The target is a transposase from Cytophagales, possibly a single domain of it.

Target sequence: MFDGASFPKALDEQTFESWLENGRHSRIPFNFLLILWDDIEGEYEPVYVSEREEIHKYDRYTNTPGRQLLVAAYDLYSESRLV

Starting antibody Fv, numbered sequentially along its heavy (H:) and light (L:) chains: VH: EVQLVQSGPELKKPGASVKVSCKASGYTAVTYRMNWVRQAPGQGLEWMGWIDIFTGEPTYADDFKGRFVFSLDTSVSTAYLQISSLKAEDTAVYYCERRELTDNWGQGTLVTVSS VL: DIQVTQSPSSLSASVGDRVTITCITSTDAGLGLNWYQQKPGKVPKLLISGASTLEPGVPSRFSGSGSGTDFTLTISSLQPEDVATYYCLQRKKGRLTFGQGTKVEIK

In silico complex, binder last:
């Protein structure tokens, strides 16, 4: 279940729900929503992936200055948090 | 292995219109921004703006507000750049670009505008 | 608006030379400065993101430094395959601004 307050730089629920809707209504059969933090822009960014193993590709840049940081990953339909 | 494949070169007369396509293939991950970048012959890179590939909402650089229109065809995962009222100074290579884990550039589309 | 000025516009150096390219932004970029390489007839390639972070597969002779408004790309020992035009790019508030480019040649 989404908990915006658990994000270090809060993420509002309306934005999160719009990202879920965008992924669910895509012609591409995505299964996961990733939430990245863009340290340059000071904002969260969504990324959609189809395969669970793709999530780990975004984990490799954690703690690298000037790169996006993987903050969370969700199952797009159940909303279960995986990261 | 995301690939961006653009439409072929165009030869146009002043006053005509052109529509450049950029199709994304090999999808395993997608960010929401597709950038358009222009490079006139012998010149540098120039950012034109981006389009949100989920909502279709464009953002234009100041110099590209007007004759330049970004759009999507959601049914075929394709972004478009349309240029109306073509001028000779629109002659350039037009790139689409998207960055995720690595940067991905389309191969470029040469648009030539001549009398 | 945002202006990004590269210097020099071109340079010629020998194999093995240390090459330095400078990028100055009109507004504070923080760490939001990227460096691209474009070889003749090829698409641009990202070398460095976040001012100093080397992209995967990029040779370690490339390095970036700086923050704020003054940024530097350094090639510690120029190689023949480094003949290209180099661009800095400032990213701020969703906008991207390229420098005018620096053409690097071998003497």
């Amino acid at each position: 279940m989404f908990d915006g307050a658990s994000f270090p730089k809060a993420l509002d629920e309306q934005t999160f729900e719009s990202w879920l809707e965008n992924g669910r209504h895509s012609r591409i059969p995505f299964n996961f929503l990733l939430i990245l933090w863009d340290d340059i822009e000071g904002e969260y960014e969504p990324v959609y992936v189809s395969e669970r193993e793709e999530i780990h590709k975004y984990d490799r840049y954690t703690n690298t200055p000037g790169r996006q940081l993987l903050v969370a990953a969700y199952d797009l339909y159940s909303e279960s948090r995986l990261v | 292995e995301v690939q961006l494949v653009q439409s072929g070169p165009e030869l146009k007369k002043p006053g005509a219109s052109v529509k450049v396509s950029c199709k994304a293939s090999g999808y395993t991950a997608v960010t929401y921004r597709m950038n358009w970048v222009r490079q006139a012959p012998g010149q540098g890179l120039e950012w034109m703006g981006w389009i949100d590939i989920f909502t279709g909402e464009p953002t234009y650089a100041d110099d590209f507000k007007g004759r330049f229109v970004f759009s999507l065809d959601t049914s075929v995962s394709t972004a478009y750049l349309q240029i109306s009222s073509l001028k000779a100074e629109d002659t350039a290579v037009y790139y689409c670009e998207r960055r995720e884990l690595t940067d991905n550039w389309g191969q470029g589309t040469l648009v030539t505008v001549s009398s | 608006d945002i202006q990004v000025t590269q210097s020099p516009s071109s340079l010629s150096a020998s194999v093995g030379d240390r090459v330095t390219i400078t990028c100055i932004t009109s507004t504070d970029a923080g760490l939001g400065l990227n460096w691209y390489q474009q070889k003749p007839g090829k698409v641009p390639k990202l070398l460095i993101s976040g001012a100093s972070t080397l992209e995967p597969g990029v040779p370690s002779r490339f390095s970036g430094s700086g923050s704020g408004t003054d940024f530097t790309l350094t090639i510690s020992s120029l190689q023949p395959e480094d003949v290209a035009t180099y661009y800095c790019l400032q990213r701020k508030k969703g906008r991207l601004t390229f420098g005018q480019g620096t053409k690097v040649e071998i003497k």

All complexes described here are modeled, and the binding outcomes drawn from them are predictions, not measurements.

## Variant 1

Under H:p.Glu100Asp, predicted affinity moves upward. In CDR-H3, glutamate hydrogen-bonds to target Tyr58, whereas the shorter aspartate only grazes it, so the contacts do not explain the gain. This variant becomes the parent, the design that subsequent mutations are made in and compared with.

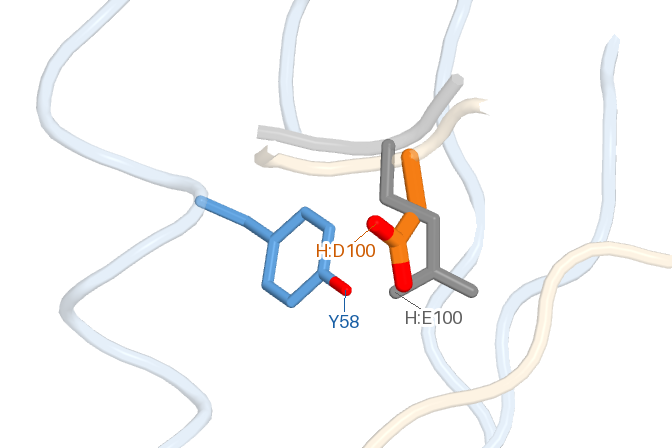
H:p.Glu100Asp beside target Tyr58, with the old side chain gray, the new one orange and target residues blue. Here and below, any dashes link polar atoms that lie close in one sampled model; the text follows the consensus of the predictions, so the two can differ.

## Variant 2

The predicted effect of H:p.Tyr27Leu with L:p.Gly32Gln on binding is strongly negative. In the parent, H:Tyr27 rests against target Ile28 and L:Gly32 skims target Ile40. The variant has no reliable pose, leaving lost aromatic packing and crowding at the glycine as possible causes.

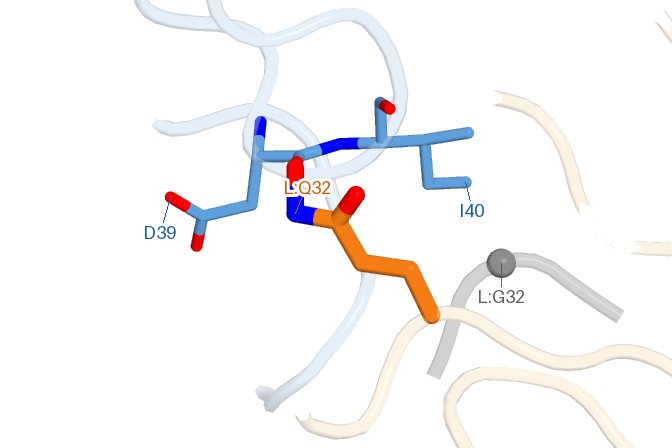
L:p.Gly32Gln with target Asp39 and Ile40.

## Variant 3

H:p.Thr28Arg and H:p.Asp100Gln, when placed in the parent, shift predicted binding unfavorably. Arginine replaces threonine's hydrogen bond and packing at target Glu54 with a salt bridge and adds a backbone hydrogen bond to target Ser50. Glutamine hydrogen-bonds to target Tyr58. However, H:Ala29 leaves that tyrosine and H:Thr74 loses its backbone bond to target Arg27, which may outweigh the gains.

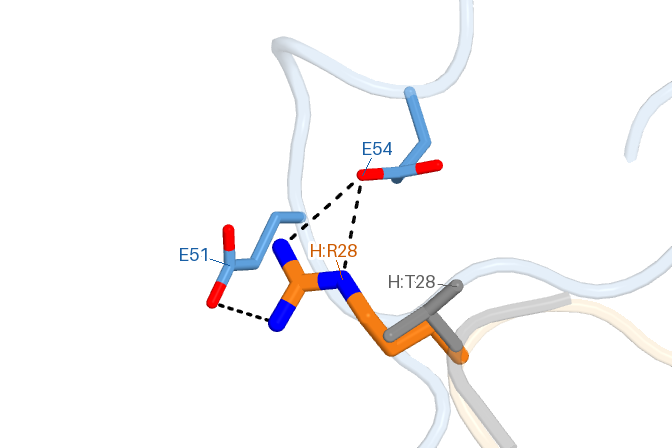
H:p.Thr28Arg with target Glu51 and Glu54.

## Variant 4

The mutant combining H:p.Ala29Phe, H:p.Phe54Ile and L:p.Arg91Val looks like a large step backward in predicted binding. The original residues respectively contact target Tyr58, pack against target Asn22, Phe30 and Tyr48, and form salt bridges to target Asp38 and Glu41. No dependable pose emerges, and the effects of added bulk, a lost ring and a lost charge cannot be separated.

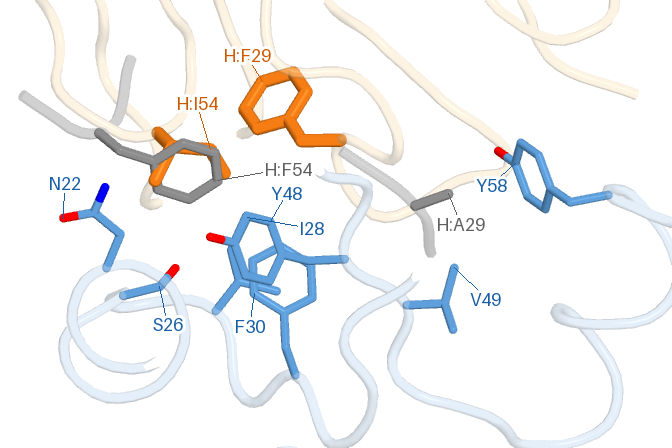
H:p.Phe54Ile and H:p.Ala29Phe with target Asn22, Phe30, Tyr48 and Tyr58.

## Variant 5

Under H:p.Val30Ile and H:p.Leu101Trp, modeled affinity moves downward. Isoleucine preserves valine's packing on target Phe30 and its backbone bond to target Tyr48. Tryptophan retains target Lys57 and Tyr58 but trades packing on target Tyr61 for a backbone hydrogen bond with target Arg60. Leucine may fit this surface better, though neither mutation is tested alone.

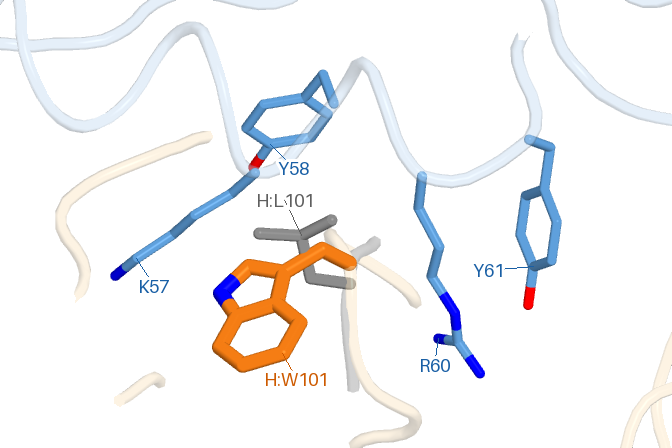
H:p.Leu101Trp with target Lys57, Tyr58, Arg60 and Tyr61.

## Variant 6

The computed effect of H:p.Leu101Met with L:p.Ser49Val on binding is negative. Methionine, like tryptophan, keeps target Lys57 and Tyr58 but loses Tyr61. In the light-chain framework, valine packs against target Arg67 where serine made a hydrogen bond. H:Thr28 also loses its hydrogen bond to target Glu54, so several losses could contribute.

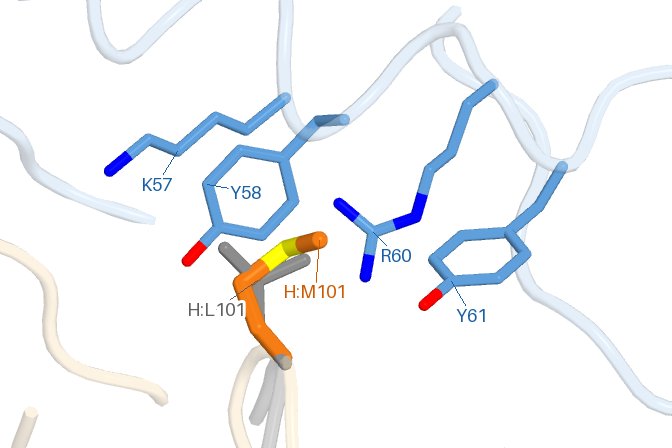
H:p.Leu101Met with target Lys57, Tyr58, Arg60 and Tyr61.

## Variant 7

H:p.Tyr32Glu, introduced into the parent, shifts predicted binding unfavorably. The CDR-H1 tyrosine lies against target Glu45 and Pro46, while glutamate only brushes Pro46. H:Arg99 gains a salt bridge to target Asp38, but L:Arg91 stops packing on target Ile40 and Glu41. In this parent, the reduced packing plausibly costs more than the salt bridge returns.

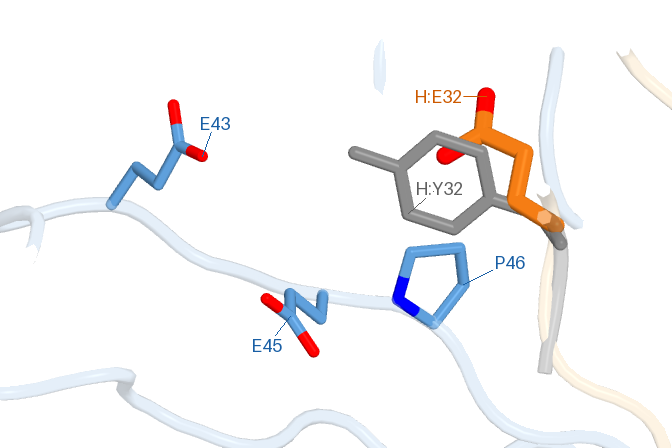
H:p.Tyr32Glu with target Glu43, Glu45 and Pro46.

## Variant 8

The H:p.Thr31Gly mutant looks like a step backward in predicted affinity. Threonine and glycine both make only marginal contact with target Pro46 and Val47, so the interface offers no explanation.

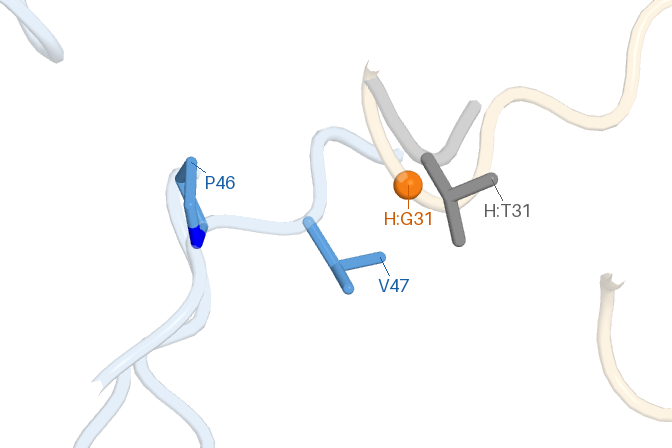
H:p.Thr31Gly with target Pro46 and Val47.

## Variant 9

Under L:p.Gly50Gln and L:p.Arg91Met, predicted affinity falls sharply. L:Gly50 sits lightly against target Pro65 and Gly66, where a side chain may crowd the loop. Methionine cannot reproduce arginine's salt bridges to target Asp38 and Glu41. Either could matter, and the pose is too uncertain to decide.

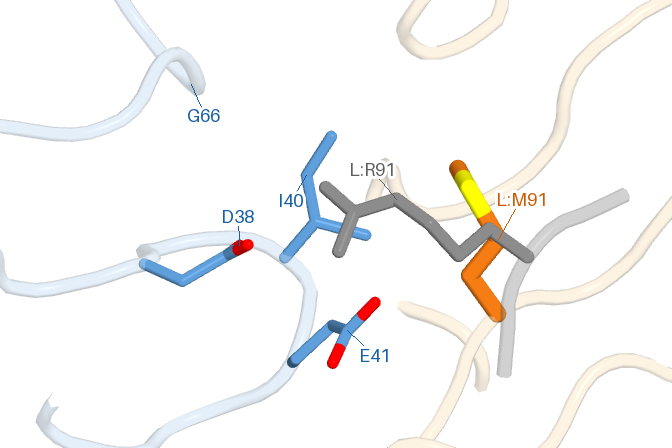
L:p.Arg91Met with target Asp38, Ile40, Glu41 and Gly66.

## Variant 10

The predicted effect of H:p.Asp52Asn with L:p.Ser49Leu on binding is positive. Neither residue at H:52 contacts the target consistently. Leucine exchanges serine's hydrogen bond to target Arg67 for packing against Gly66 and Arg67. Nonpolar coverage of this loop may help, although removing the CDR-H2 charge could also contribute. Both mutations enter the parent.

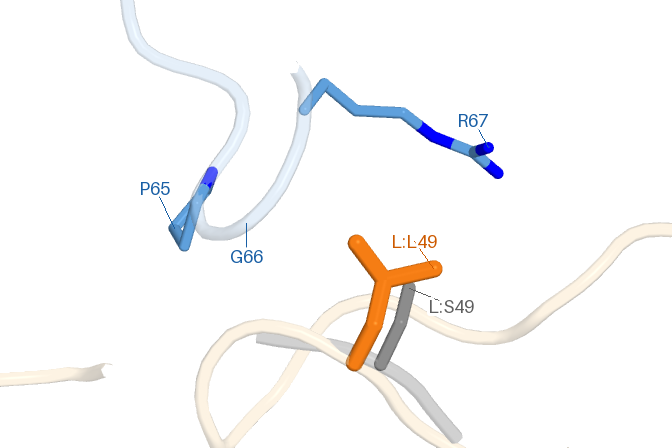
L:p.Ser49Leu with target Pro65, Gly66 and Arg67.

## Variant 11

H:p.Arg33Tyr and H:p.Asp100Ser, when placed in the new parent, shift modeled binding very unfavorably. In that parent, H:Arg33 forms a salt bridge with target Glu43, and H:Asp100 both packs against and hydrogen-bonds to target Tyr58. The variant cannot be positioned reliably. Losing the charge pair is a plausible cause, but it is not isolated.

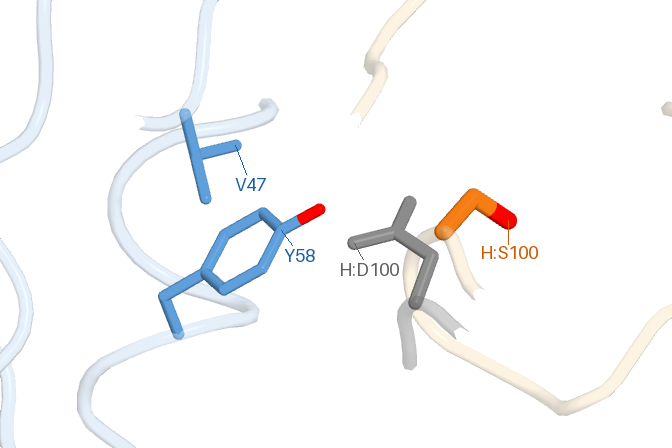
H:p.Asp100Ser with target Val47 and Tyr58.

## Variant 12

The mutant carrying H:p.Tyr32Glu and L:p.Gly30Lys looks about level with the parent in predicted binding. Glutamate keeps target Pro46 but gives up tyrosine's hydrogen bond to target Glu43 and packing on Glu45. Lysine grazes target Asp39 and Ile40, where glycine had no steady contact, and H:Phe54 gains packing on target Phe30. These changes may cancel, and the parent is retained.

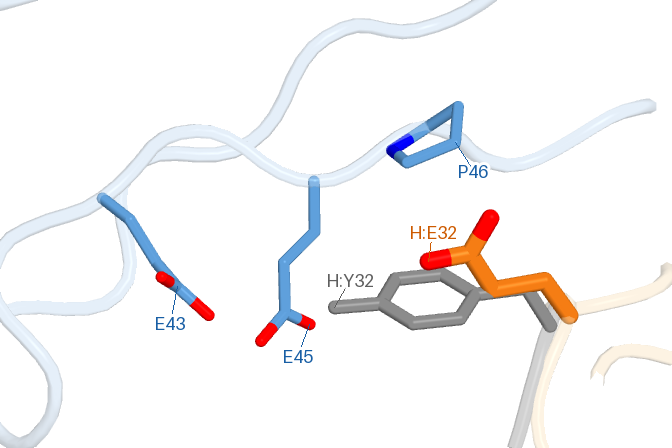
H:p.Tyr32Glu with target Glu43, Glu45 and Pro46.

## Variant 13

Under H:p.Thr31Gly, H:p.Tyr32Glu and L:p.Ala51Val, predicted affinity moves upward. H:31 remains marginal, glutamate again keeps only target Pro46, and L:51 has no steady contact before or after. Elsewhere, H:Phe54 gains packing on target Phe30 and L:Leu31 on target Ile40, suggesting an indirect benefit. Each heavy-chain mutation was unfavorable alone in an earlier parent, so their effects appear to depend on context. All three are carried forward.

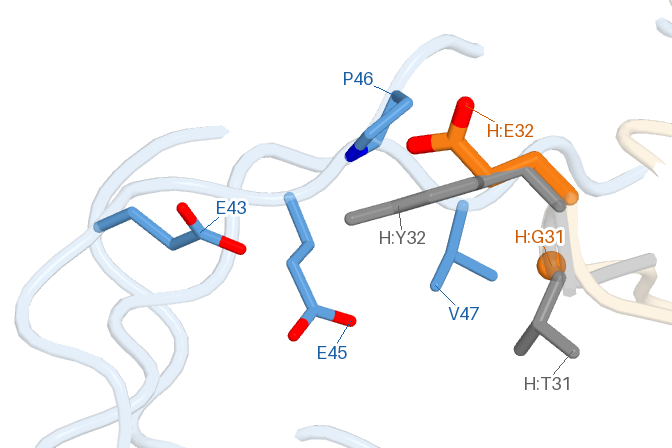
H:p.Tyr32Glu and H:p.Thr31Gly with target Glu43, Glu45, Pro46 and Val47.

## Variant 14

The computed effect of H:p.Ala29Ile with L:p.Gly50Gln on binding is strongly negative. Isoleucine contacts target Phe30 and Tyr48 instead of Tyr58. Glutamine packs against target Ile40, Gly66 and Arg67 and hydrogen-bonds to the backbone of the latter two. Meanwhile, L:Leu31 loses target Ile40, L:Leu49 loses target Gly66, and L:Thr53 loses its bond to the target Pro65 backbone. The larger residues appear to displace the established interface.

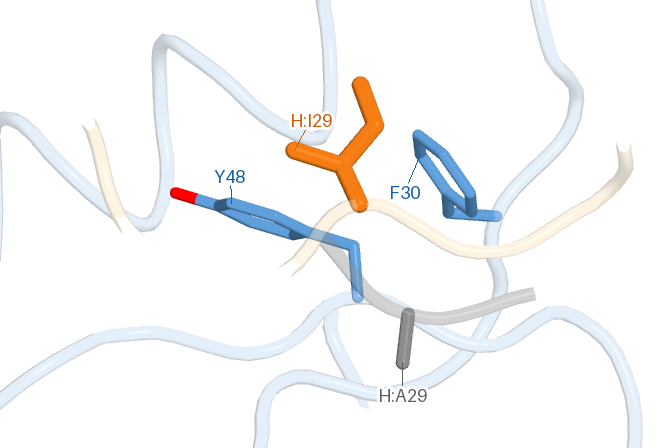
H:p.Ala29Ile with target Phe30 and Tyr48, the parent superposed on the variant's pose.

## Variant 15

L:p.Leu31Lys, L:p.Leu49Ser and L:p.Ser52Thr, placed together in the parent, shift predicted binding unfavorably. L:Leu31 packs on target Ile40 and Pro65, and L:Leu49 on target Gly66 and Arg67, but their polar replacements only skim this region. Threonine adds a faint contact with target Pro65. Lost nonpolar packing is the likely cost.

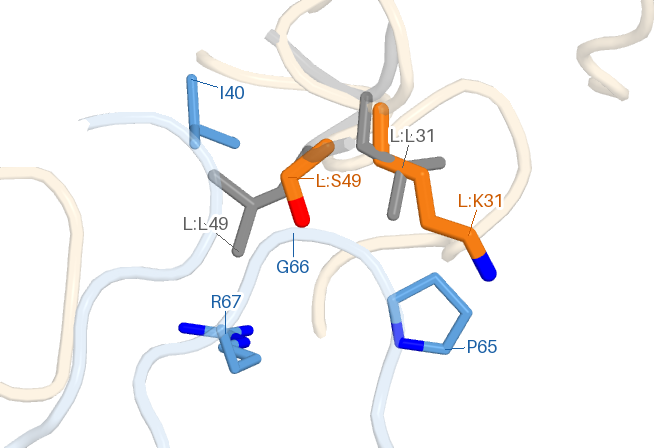
L:p.Leu31Lys and L:p.Leu49Ser with target Ile40, Pro65, Gly66 and Arg67.

## Variant 16

The mutant with H:p.Met34Ser, L:p.Leu49Ser and L:p.Ser52Thr looks like a major setback in predicted affinity. L:Ser49 hydrogen-bonds to target Arg67 in place of leucine's packing, L:Thr52 grazes target Pro65, and L:Leu31 loses target Ile40. H:34 has no steady target contact, but this position usually faces the antibody core, so serine may weaken support for CDR-H1.

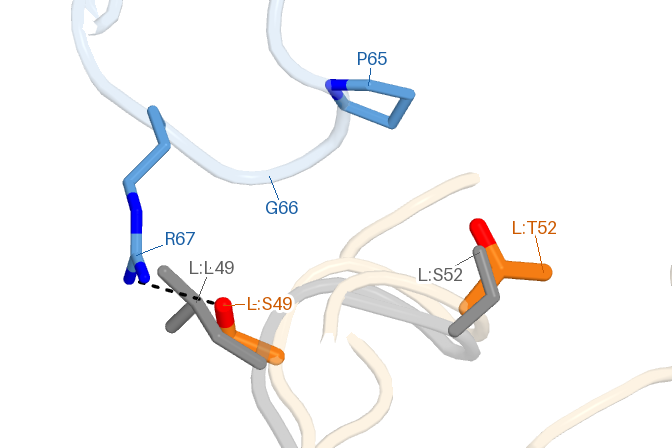
L:p.Leu49Ser and L:p.Ser52Thr with target Pro65, Gly66 and Arg67.

## Variant 17

Under L:p.Arg91Ile and L:p.Gly94Asp, modeled affinity drops steeply. In the parent's CDR-L3, L:Arg91 pairs with target Asp38 and Glu41, and L:Gly94 makes a backbone hydrogen bond to that glutamate. No trustworthy pose results. Removing a positive charge while adding a negative one probably suits this acidic patch poorly.

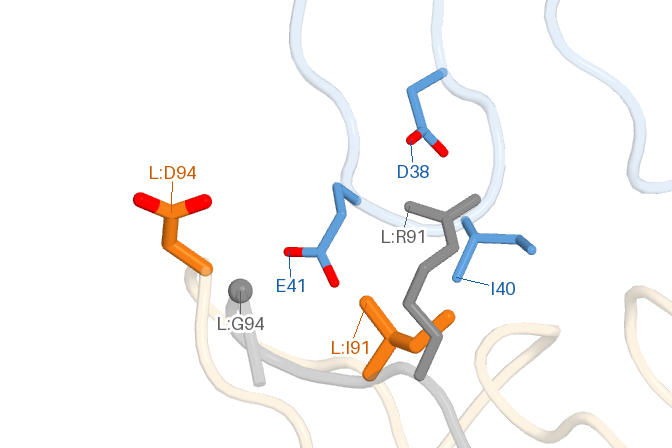
L:p.Arg91Ile and L:p.Gly94Asp with target Asp38, Ile40 and Glu41.

## Variant 18

The predicted effect of L:p.Arg91His on binding is negative. Histidine packs on target Ile40 and Glu41 and hydrogen-bonds to the latter, but the salt bridges to target Asp38 and Glu41 disappear, as does L:Leu31 packing on Ile40. This isolated mutation suggests that a shorter, mostly neutral side chain cannot replace arginine's reach and charge.

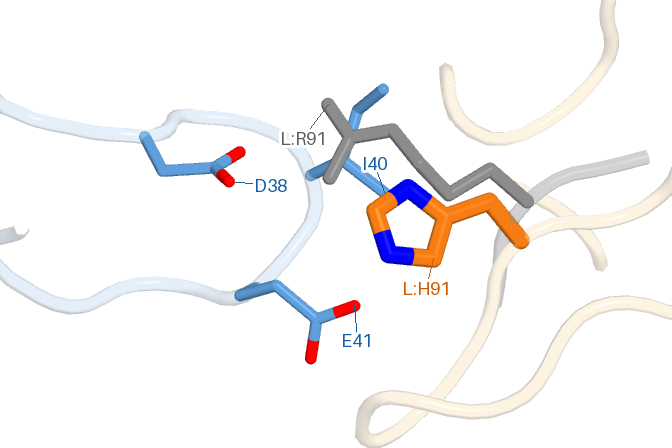
L:p.Arg91His with target Asp38, Ile40 and Glu41.

## Final design and target preferences

Variant 13 is the best design overall: VH: EVQLVQSGPELKKPGASVKVSCKASGYTAVGERMNWVRQAPGQGLEWMGWINIFTGEPTYADDFKGRFVFSLDTSVSTAYLQISSLKAEDTAVYYCERRDLTDNWGQGTLVTVSS VL: DIQVTQSPSSLSASVGDRVTITCITSTDAGLGLNWYQQKPGKVPKLLILGVSTLEPGVPSRFSGSGSGTDFTLTISSLQPEDVATYYCLQRKKGRLTFGQGTKVEIK

It carries H:p.Thr31Gly, H:p.Tyr32Glu, H:p.Asp52Asn, H:p.Glu100Asp, L:p.Ser49Leu and L:p.Ala51Val. It is predicted to bind far better than the starting antibody, with moderate confidence in the modeled interface.

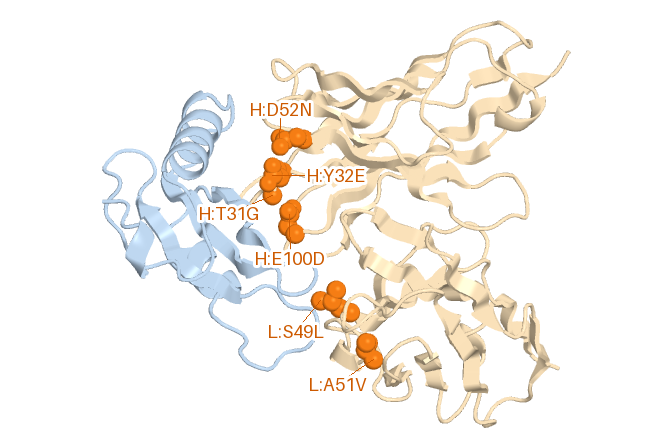
The final complex, with the target pale blue, the binder pale orange and side chains that differ from the start shown as orange spheres.

The predictions favor positive charge facing the target's acidic residues. The clearest case is arginine at L:91, against target Asp38 and Glu41, since every variant replacing it fares worse. H:Arg33 similarly pairs with target Glu43, while L:Glu55 provides the opposite charge for target Arg67.

Nonpolar packing is favored from leucines at L:31 and L:49, against target Ile40 and Pro65 to Arg67, and at H:101, against target Lys57 and Tyr58. The best design also keeps aromatic rings at H:27, on target Ile28, and H:54, on target Asn22, Phe30 and Tyr48, while H:Val30 forms a backbone bond to that tyrosine. Support for these choices comes from modeled contacts and combined mutations. At H:100, aspartate is preferred to glutamate in a direct comparison.

The predictions argue against enlarging H:Ala29, L:Gly32 or L:Gly50, making the light-chain leucines polar, or adding negative charge near target Glu41, although each was tested only alongside other changes. They also caution against judging a mutation by its new contacts alone, since these can come at the expense of existing ones.